# Side-chain replacements in a minibinder against an OmpR/PhoB-type domain

The target is an OmpR/PhoB-type domain-containing protein from Micrococcales.

Target sequence: MAIGDDSGLDDGRVLVRGDLVVEVPARCVRVADRPVPLTRSEFEILVALAERAGQPVSKDELAVAVAVHGPHAVPTPTDSDRRSIEVHMANLRKKLADGSGDRTAISTVRGLGYRLAPEVRVPSQRDGSAG

Starting binder sequence: SPDALEFLDEEDQEDVREMMRRFFERNPEIGRQFAERRLGRSPGFDFDPEFFRRVNFELVLDFLRESGAYDAKLAQ

Backbone model:
């Protein structure tokens, strides 16, 4: 039983990128063991990014990923689909940040697209709201 | 908490704001309903470009979802 929590070990059904765990068939996402509820499009984007963690994924590639796994399984995204990627990305980033406090899990690579960090890390819990 | 749009860089924020602007431009009845129901403004309210620089993105999305206007393919 090999557990590579930080090594990027994947078995095709579970993607592990540091504190981020994606159970693909179950369509479940956790950050530091906290569930993060995603929409269908947000989930497909996250999976596409996680499969290529550390490397940029273009908006066109993300739009294809969402379209292929959509209700019609269409391989060619429309311009509307491409524009929707930014909306989905904003919501996805916020949901990941709300669950982890880490705004840097997904970065924008200007001219190339978006990139998931190879290892997502939850910062130390902030319990110092000084009274 | 921060508006979801603040989780994009400036270039992508502008893309989304322009998409919202174009959507209301193409769907003025939806824009008037948004202004009336969420902003408490008269039906004759007109969106200027500065409005889309400041509007809360999640408020717009929540409205579009509730009205049935939101879809991954709603932009044309």
């Amino acid at each position: 039983m090999a557990i590579g929590d930080d090594s990027g070990l994947d078995d095709g059904r579970v993607l592990v990128r540091g504190d981020l765990v994606v159970e693909v068939p179950a369509r479940c996402v956790r950050v530091a063991d906290r569930p993060v509820p995603l929409t269908r499009s947000e989930f497909e984007i996250l999976v596409a990014l996680a499969e290529r963690a550390g490397q940029p994924v273009s908006k066109d590639e993300l739009a294809v990923a969402v379209a292929v796994h959509g209700p019609h399984a269409v391989p060619t995204p429309t311009d509307s689909d491409r524009r929707s990627i930014e909306v989905h990305m904003a919501n996805l980033r916020k949901k990941l940040a709300d669950g982890s406090g880490d705004r840097t899990a997904i970065s924008t690579v200007r001219g190339l697209g978006y990139r998931l960090a190879p290892e997502v890390r939850v910062p130390s819990q902030r319990d110092g709201s000084a009274g | 908490s921060p508006d979801a749009l603040e989780f994009l860089d400036e270039e992508d924020q502008e893309d989304v704001r322009e998409m919202m602007r174009r959507f209301f431009e193409r769907n003025p009845e939806i824009g008037r309903q948004f202004a009336e129901r969420r902003l408490g403004r008269s039906p004759g309210f007109d969106f200027d470009p500065e409005f889309f620089r400041r509007v809360n993105f999640e408020l717009v999305l929540d409205f579009l979802r509730e009205s049935g206007a939101y879809d991954a393919k709603l932009a044309q």

All structures here are computed, and each outcome is a prediction drawn from the modelled interface, not a measurement.

## E11R

Replacing binder E11 with arginine reduces predicted binding. The glutamate, in helix 1, forms a salt bridge with target R110, whereas the variant cannot be placed reliably on the target. Lost charge pairing may contribute. The starting design remains the current lead.

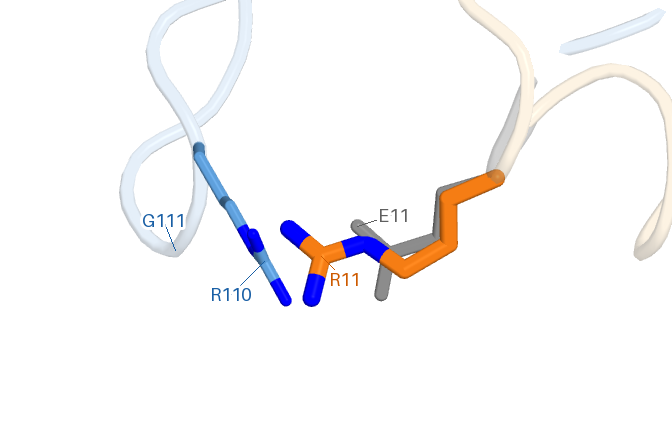
E11R laid onto the earlier pose, with the old side chain gray, the new one orange, and target R110 and G111 blue. Here and below, any dashes link polar atoms that lie close in one sampled model; only those that persist from model to model count as bonds in the text.

## L61Q

L61Q, in binder helix 4, is strongly favored by the calculation. Leucine rests against target V87, while glutamine hydrogen-bonds to target N91. Both amides can donate and accept hydrogen bonds, so this pairing plausibly explains the gain. Elsewhere, binder D15 gains packing against target R83, binder Y70 leaves target V87, and binder A75 loses its backbone hydrogen bond to target S80. The variant becomes the current lead.

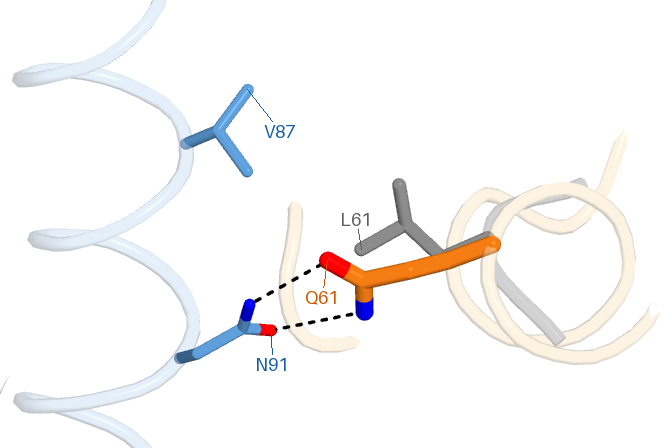
L61Q with target V87 and N91.

## E11Y

The predicted effect of E11Y is strongly negative. In the current lead, binder E11 has no persistent target partner, yet tyrosine here leaves the binding mode uncertain. The contacts do not explain this loss, and glutamate stays.

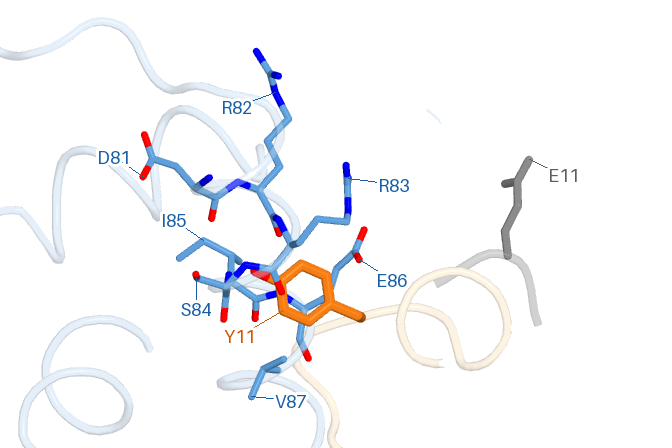
E11Y overlaid on the earlier pose, beside target residues D81 to V87.

## F7V

F7V comes out far behind in the prediction. Binder F7, in the N-terminal loop, makes a backbone hydrogen bond to target R93 and lies against target R93, K94, A97 and R103. The valine variant has no dependable pose and is set aside. Arginine and lysine have hydrocarbon stems that can support a ring, and valine is probably too short to cover them.

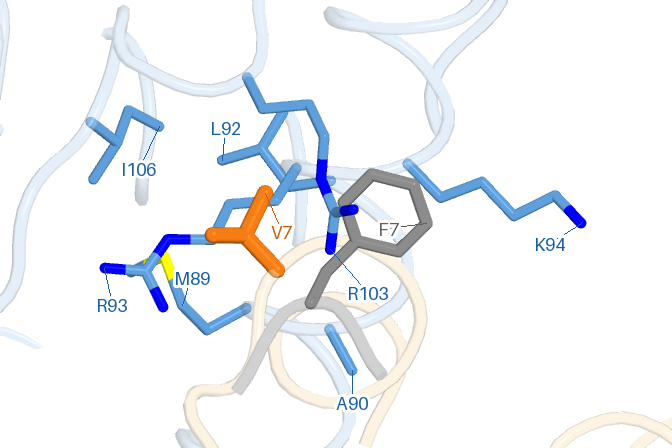
F7V on the earlier pose, with target residues including R93, K94 and R103.

## F7Q

Predicted binding is greatly reduced by F7Q. The loop loses the ring that sits on target R93, K94, A97 and R103, and no clear binding mode emerges. Glutamine reaches farther than valine, but its flexible, polar side chain seems a poor substitute for a broad aromatic face. The current lead keeps F7.

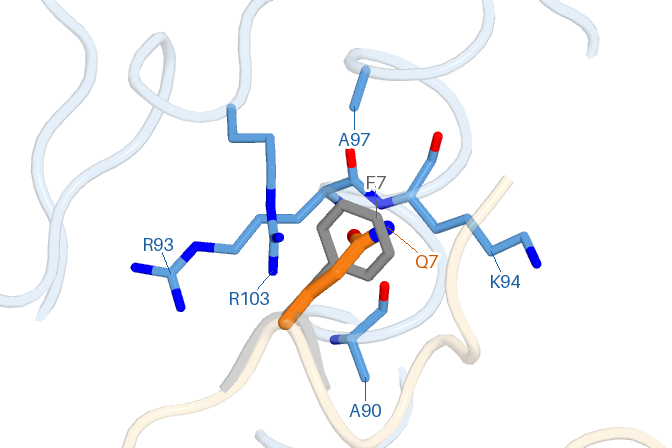
F7Q superimposed on the earlier pose, near target R93, K94, A97 and R103.

## L8Y

The calculation strongly disfavors L8Y. Binder L8, in the same loop, fits against target E86, M89 and A90, but with tyrosine the binder's placement is uncertain. A rigid ring tipped with a hydroxyl may be too bulky for this partly nonpolar patch, and leucine is retained.

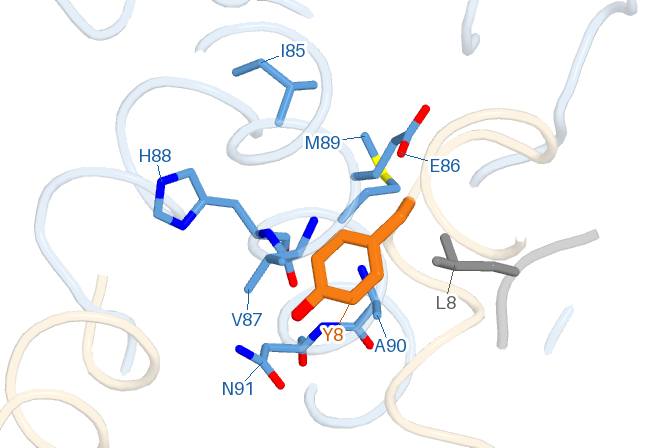
L8Y on the earlier pose, with target residues including E86, M89 and A90.

## E58D

E58D, in binder helix 4, is predicted to stabilize the complex. Glutamate both packs against target K94 and forms a salt bridge with it; aspartate keeps only the salt bridge. Binder L8 also loses its contact with target E86. Shorter by one methylene, aspartate may hold the charge pair with less loss of flexibility, although the contacts alone show no clear advantage. The current lead now carries L61Q and E58D.

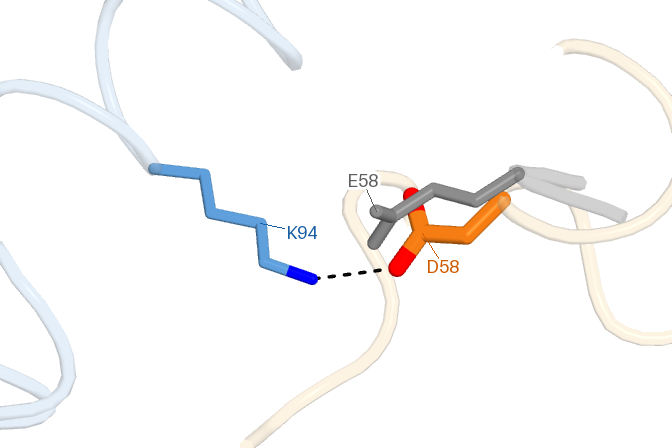
E58D beside target K94.

## V16N

V16N has a large negative effect on predicted binding. Binder V16, in helix 1, now touches target V87, while the asparagine variant yields no reliable complex. An amide pressed against valine would shed water without gaining a hydrogen-bond partner, a likely cost. The replacement is dropped.

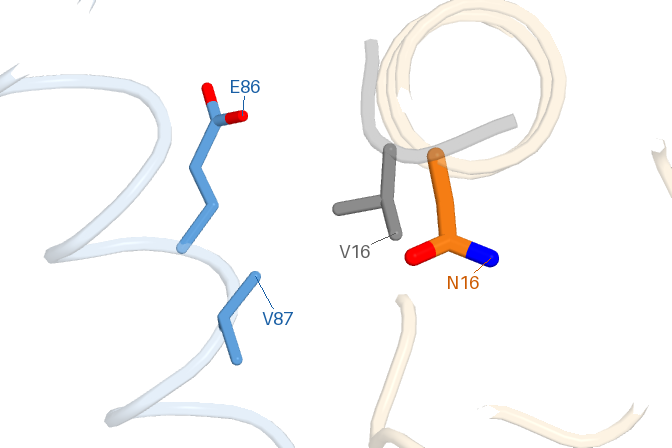
V16N laid onto the earlier pose, near target E86 and V87.

## V16D

With V16D, predicted binding falls steeply. The nonpolar partner of target V87 is again removed, and the pose becomes uncertain. Repulsion from target E86 could add to the penalty, but neutral asparagine also fares badly, so lost hydrophobic packing is the simpler inference. Valine stays.

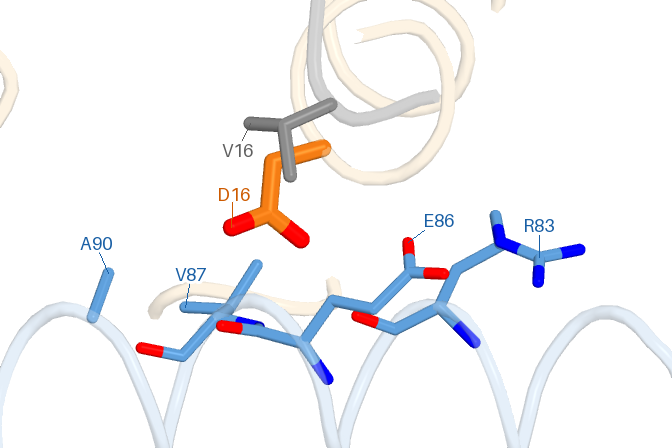
V16D on the earlier pose, with target R83, E86, V87 and A90.

## D9L

D9L is predicted to destabilize the complex severely. Binder D9, a loop residue, only grazes target T108, yet the leucine variant has no trustworthy placement and is not kept. So slight a contact cannot explain the result; aspartate may help shape the loop or keep it solvated.

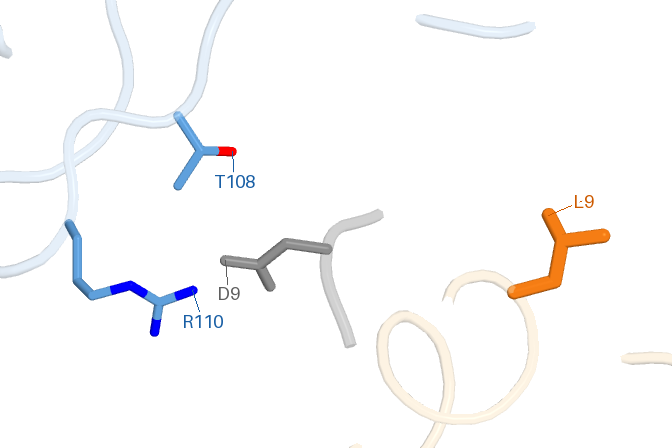
D9L overlaid on the earlier pose, near target T108 and R110.

## F7V in the L61Q/E58D background

Made in the current lead, F7V is again strongly disfavored by the calculation. Binder F7 still has its backbone hydrogen bond to target R93 and its packing on target R93, K94, A97 and R103, while valine gives no convincing pose. E58D does not appear to compensate for the missing ring, so F7 remains.

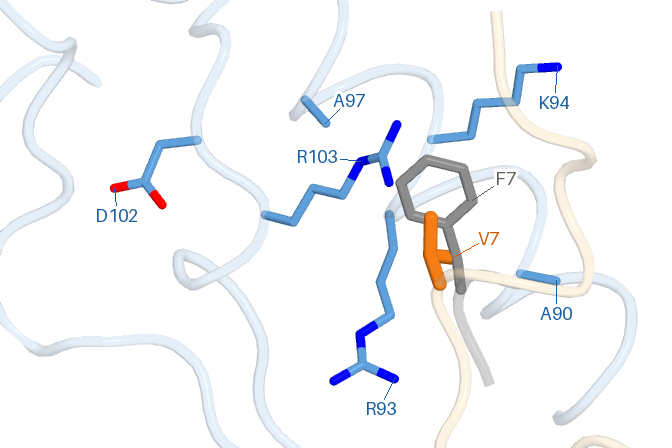
F7V with target residues including R93, K94, A97 and R103.

## A4W

The A4W variant falls far behind in the prediction. Binder A4, in the N-terminal loop, sets its methyl group against target A90; with tryptophan, the arrangement of the complex is uncertain. There is probably too little room for an indole ring, and alanine is kept.

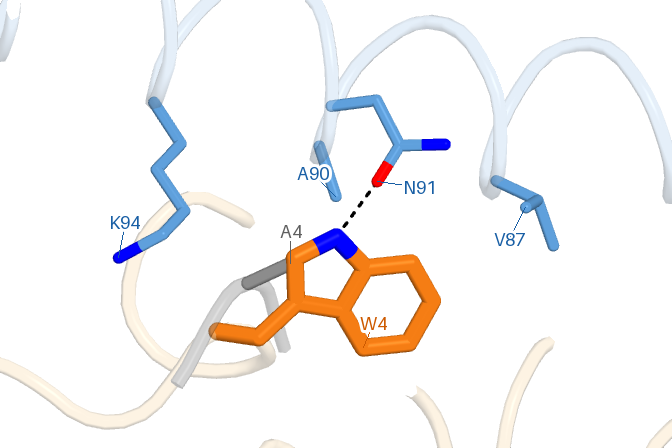
A4W with target V87, A90, N91 and K94.

## F7Y

Predicted binding is essentially unchanged by F7Y. Tyrosine preserves the contacts of phenylalanine, and also touches target G101 and hydrogen-bonds to its backbone. Binder S1 and P2 gain contacts with target G99 and G101, respectively. The shared ring seems to be what matters, with the new hydrogen bond perhaps only repaying the hydroxyl's loss of water. The current lead retains phenylalanine.

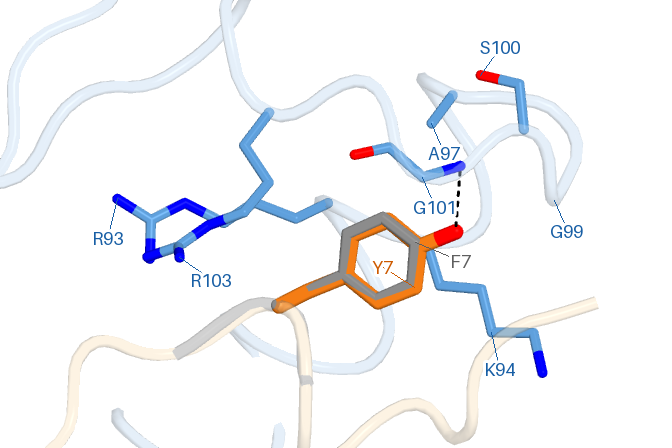
F7Y with target residues including R93, K94, A97 and G101.

## K73F

K73F, in binder helix 5, improves predicted binding. Lysine has no lasting target contact, and phenylalanine only brushes target V87. However, neighboring binder L74 gains a backbone hydrogen bond to target S84 and packs against target V87. The benefit may therefore be indirect, with the ring helping this helix settle against the target. K73F joins L61Q and E58D in the current lead.

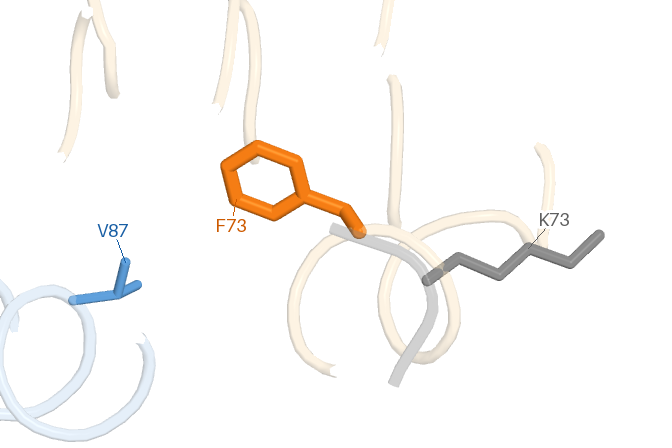
K73F beside target V87.

## Q61Y

For Q61Y, the predicted effect is large and negative. Binder Q61 hydrogen-bonds to target N91, whereas tyrosine lies against target R83 in a shifted pose. Binder A75 also loses its backbone hydrogen bond to target S80, which is present in the current lead. Since neither leucine nor tyrosine makes the bond to N91, a slender amide appears best suited here. Glutamine stays.

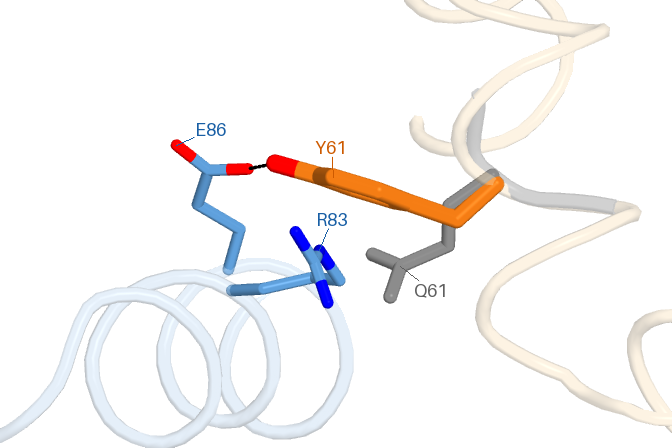
Q61Y with target R83 and E86, the old binder laid onto the new pose.

## F7V in the L61Q/E58D/K73F background

In this background F7V reduces predicted binding, though less severely than before. Valine keeps the backbone hydrogen bond and packing with target R93 and touches target A90, but loses target K94 and A97. Binder D9 gains packing against target T108. The added helix 5 contacts may help preserve a pose, yet valine still seems too small to replace the ring. The current lead stands.

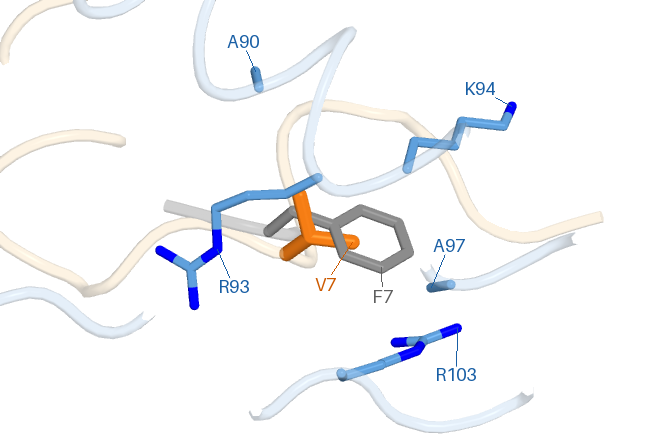
F7V with target A90, R93, K94, A97 and R103.

## The design carrying E58D, L61Q and K73F

The best design of the series combines these three replacements. It comes out far ahead of the start in the prediction, and its interface is modelled with confidence.

Final binder sequence: SPDALEFLDEEDQEDVREMMRRFFERNPEIGRQFAERRLGRSPGFDFDPEFFRRVNFDLVQDFLRESGAYDAFLAQ

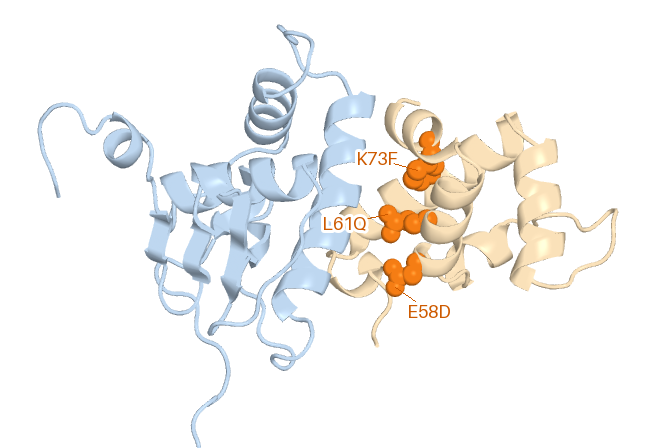
The final complex, with the target pale blue, the binder pale orange, and the side chains changed by E58D, L61Q and K73F as orange spheres.

## What the target wants from a binder

In the binder's N-terminal loop, the predictions favor phenylalanine or tyrosine at position 7 against target R93, K94 and A97, with a small A4 and an aliphatic L8 beside target A90. Target V87 anchors a nonpolar cluster of binder V16, M19, F57 and L74, and phenylalanine is preferred to lysine at nearby binder position 73.

The favored polar partners are binder Q61 for target N91 and the short acid D58 for target K94. Binder D12 also pairs with target K59 and Y114, although no variant tests it.

The predictions argue against valine or glutamine at binder position 7, large rings at 4, 8 and 61, and polar side chains at 16. They also favor keeping binder D9 and E11 over the replacements tried: a residue with little target contact is not necessarily free to change.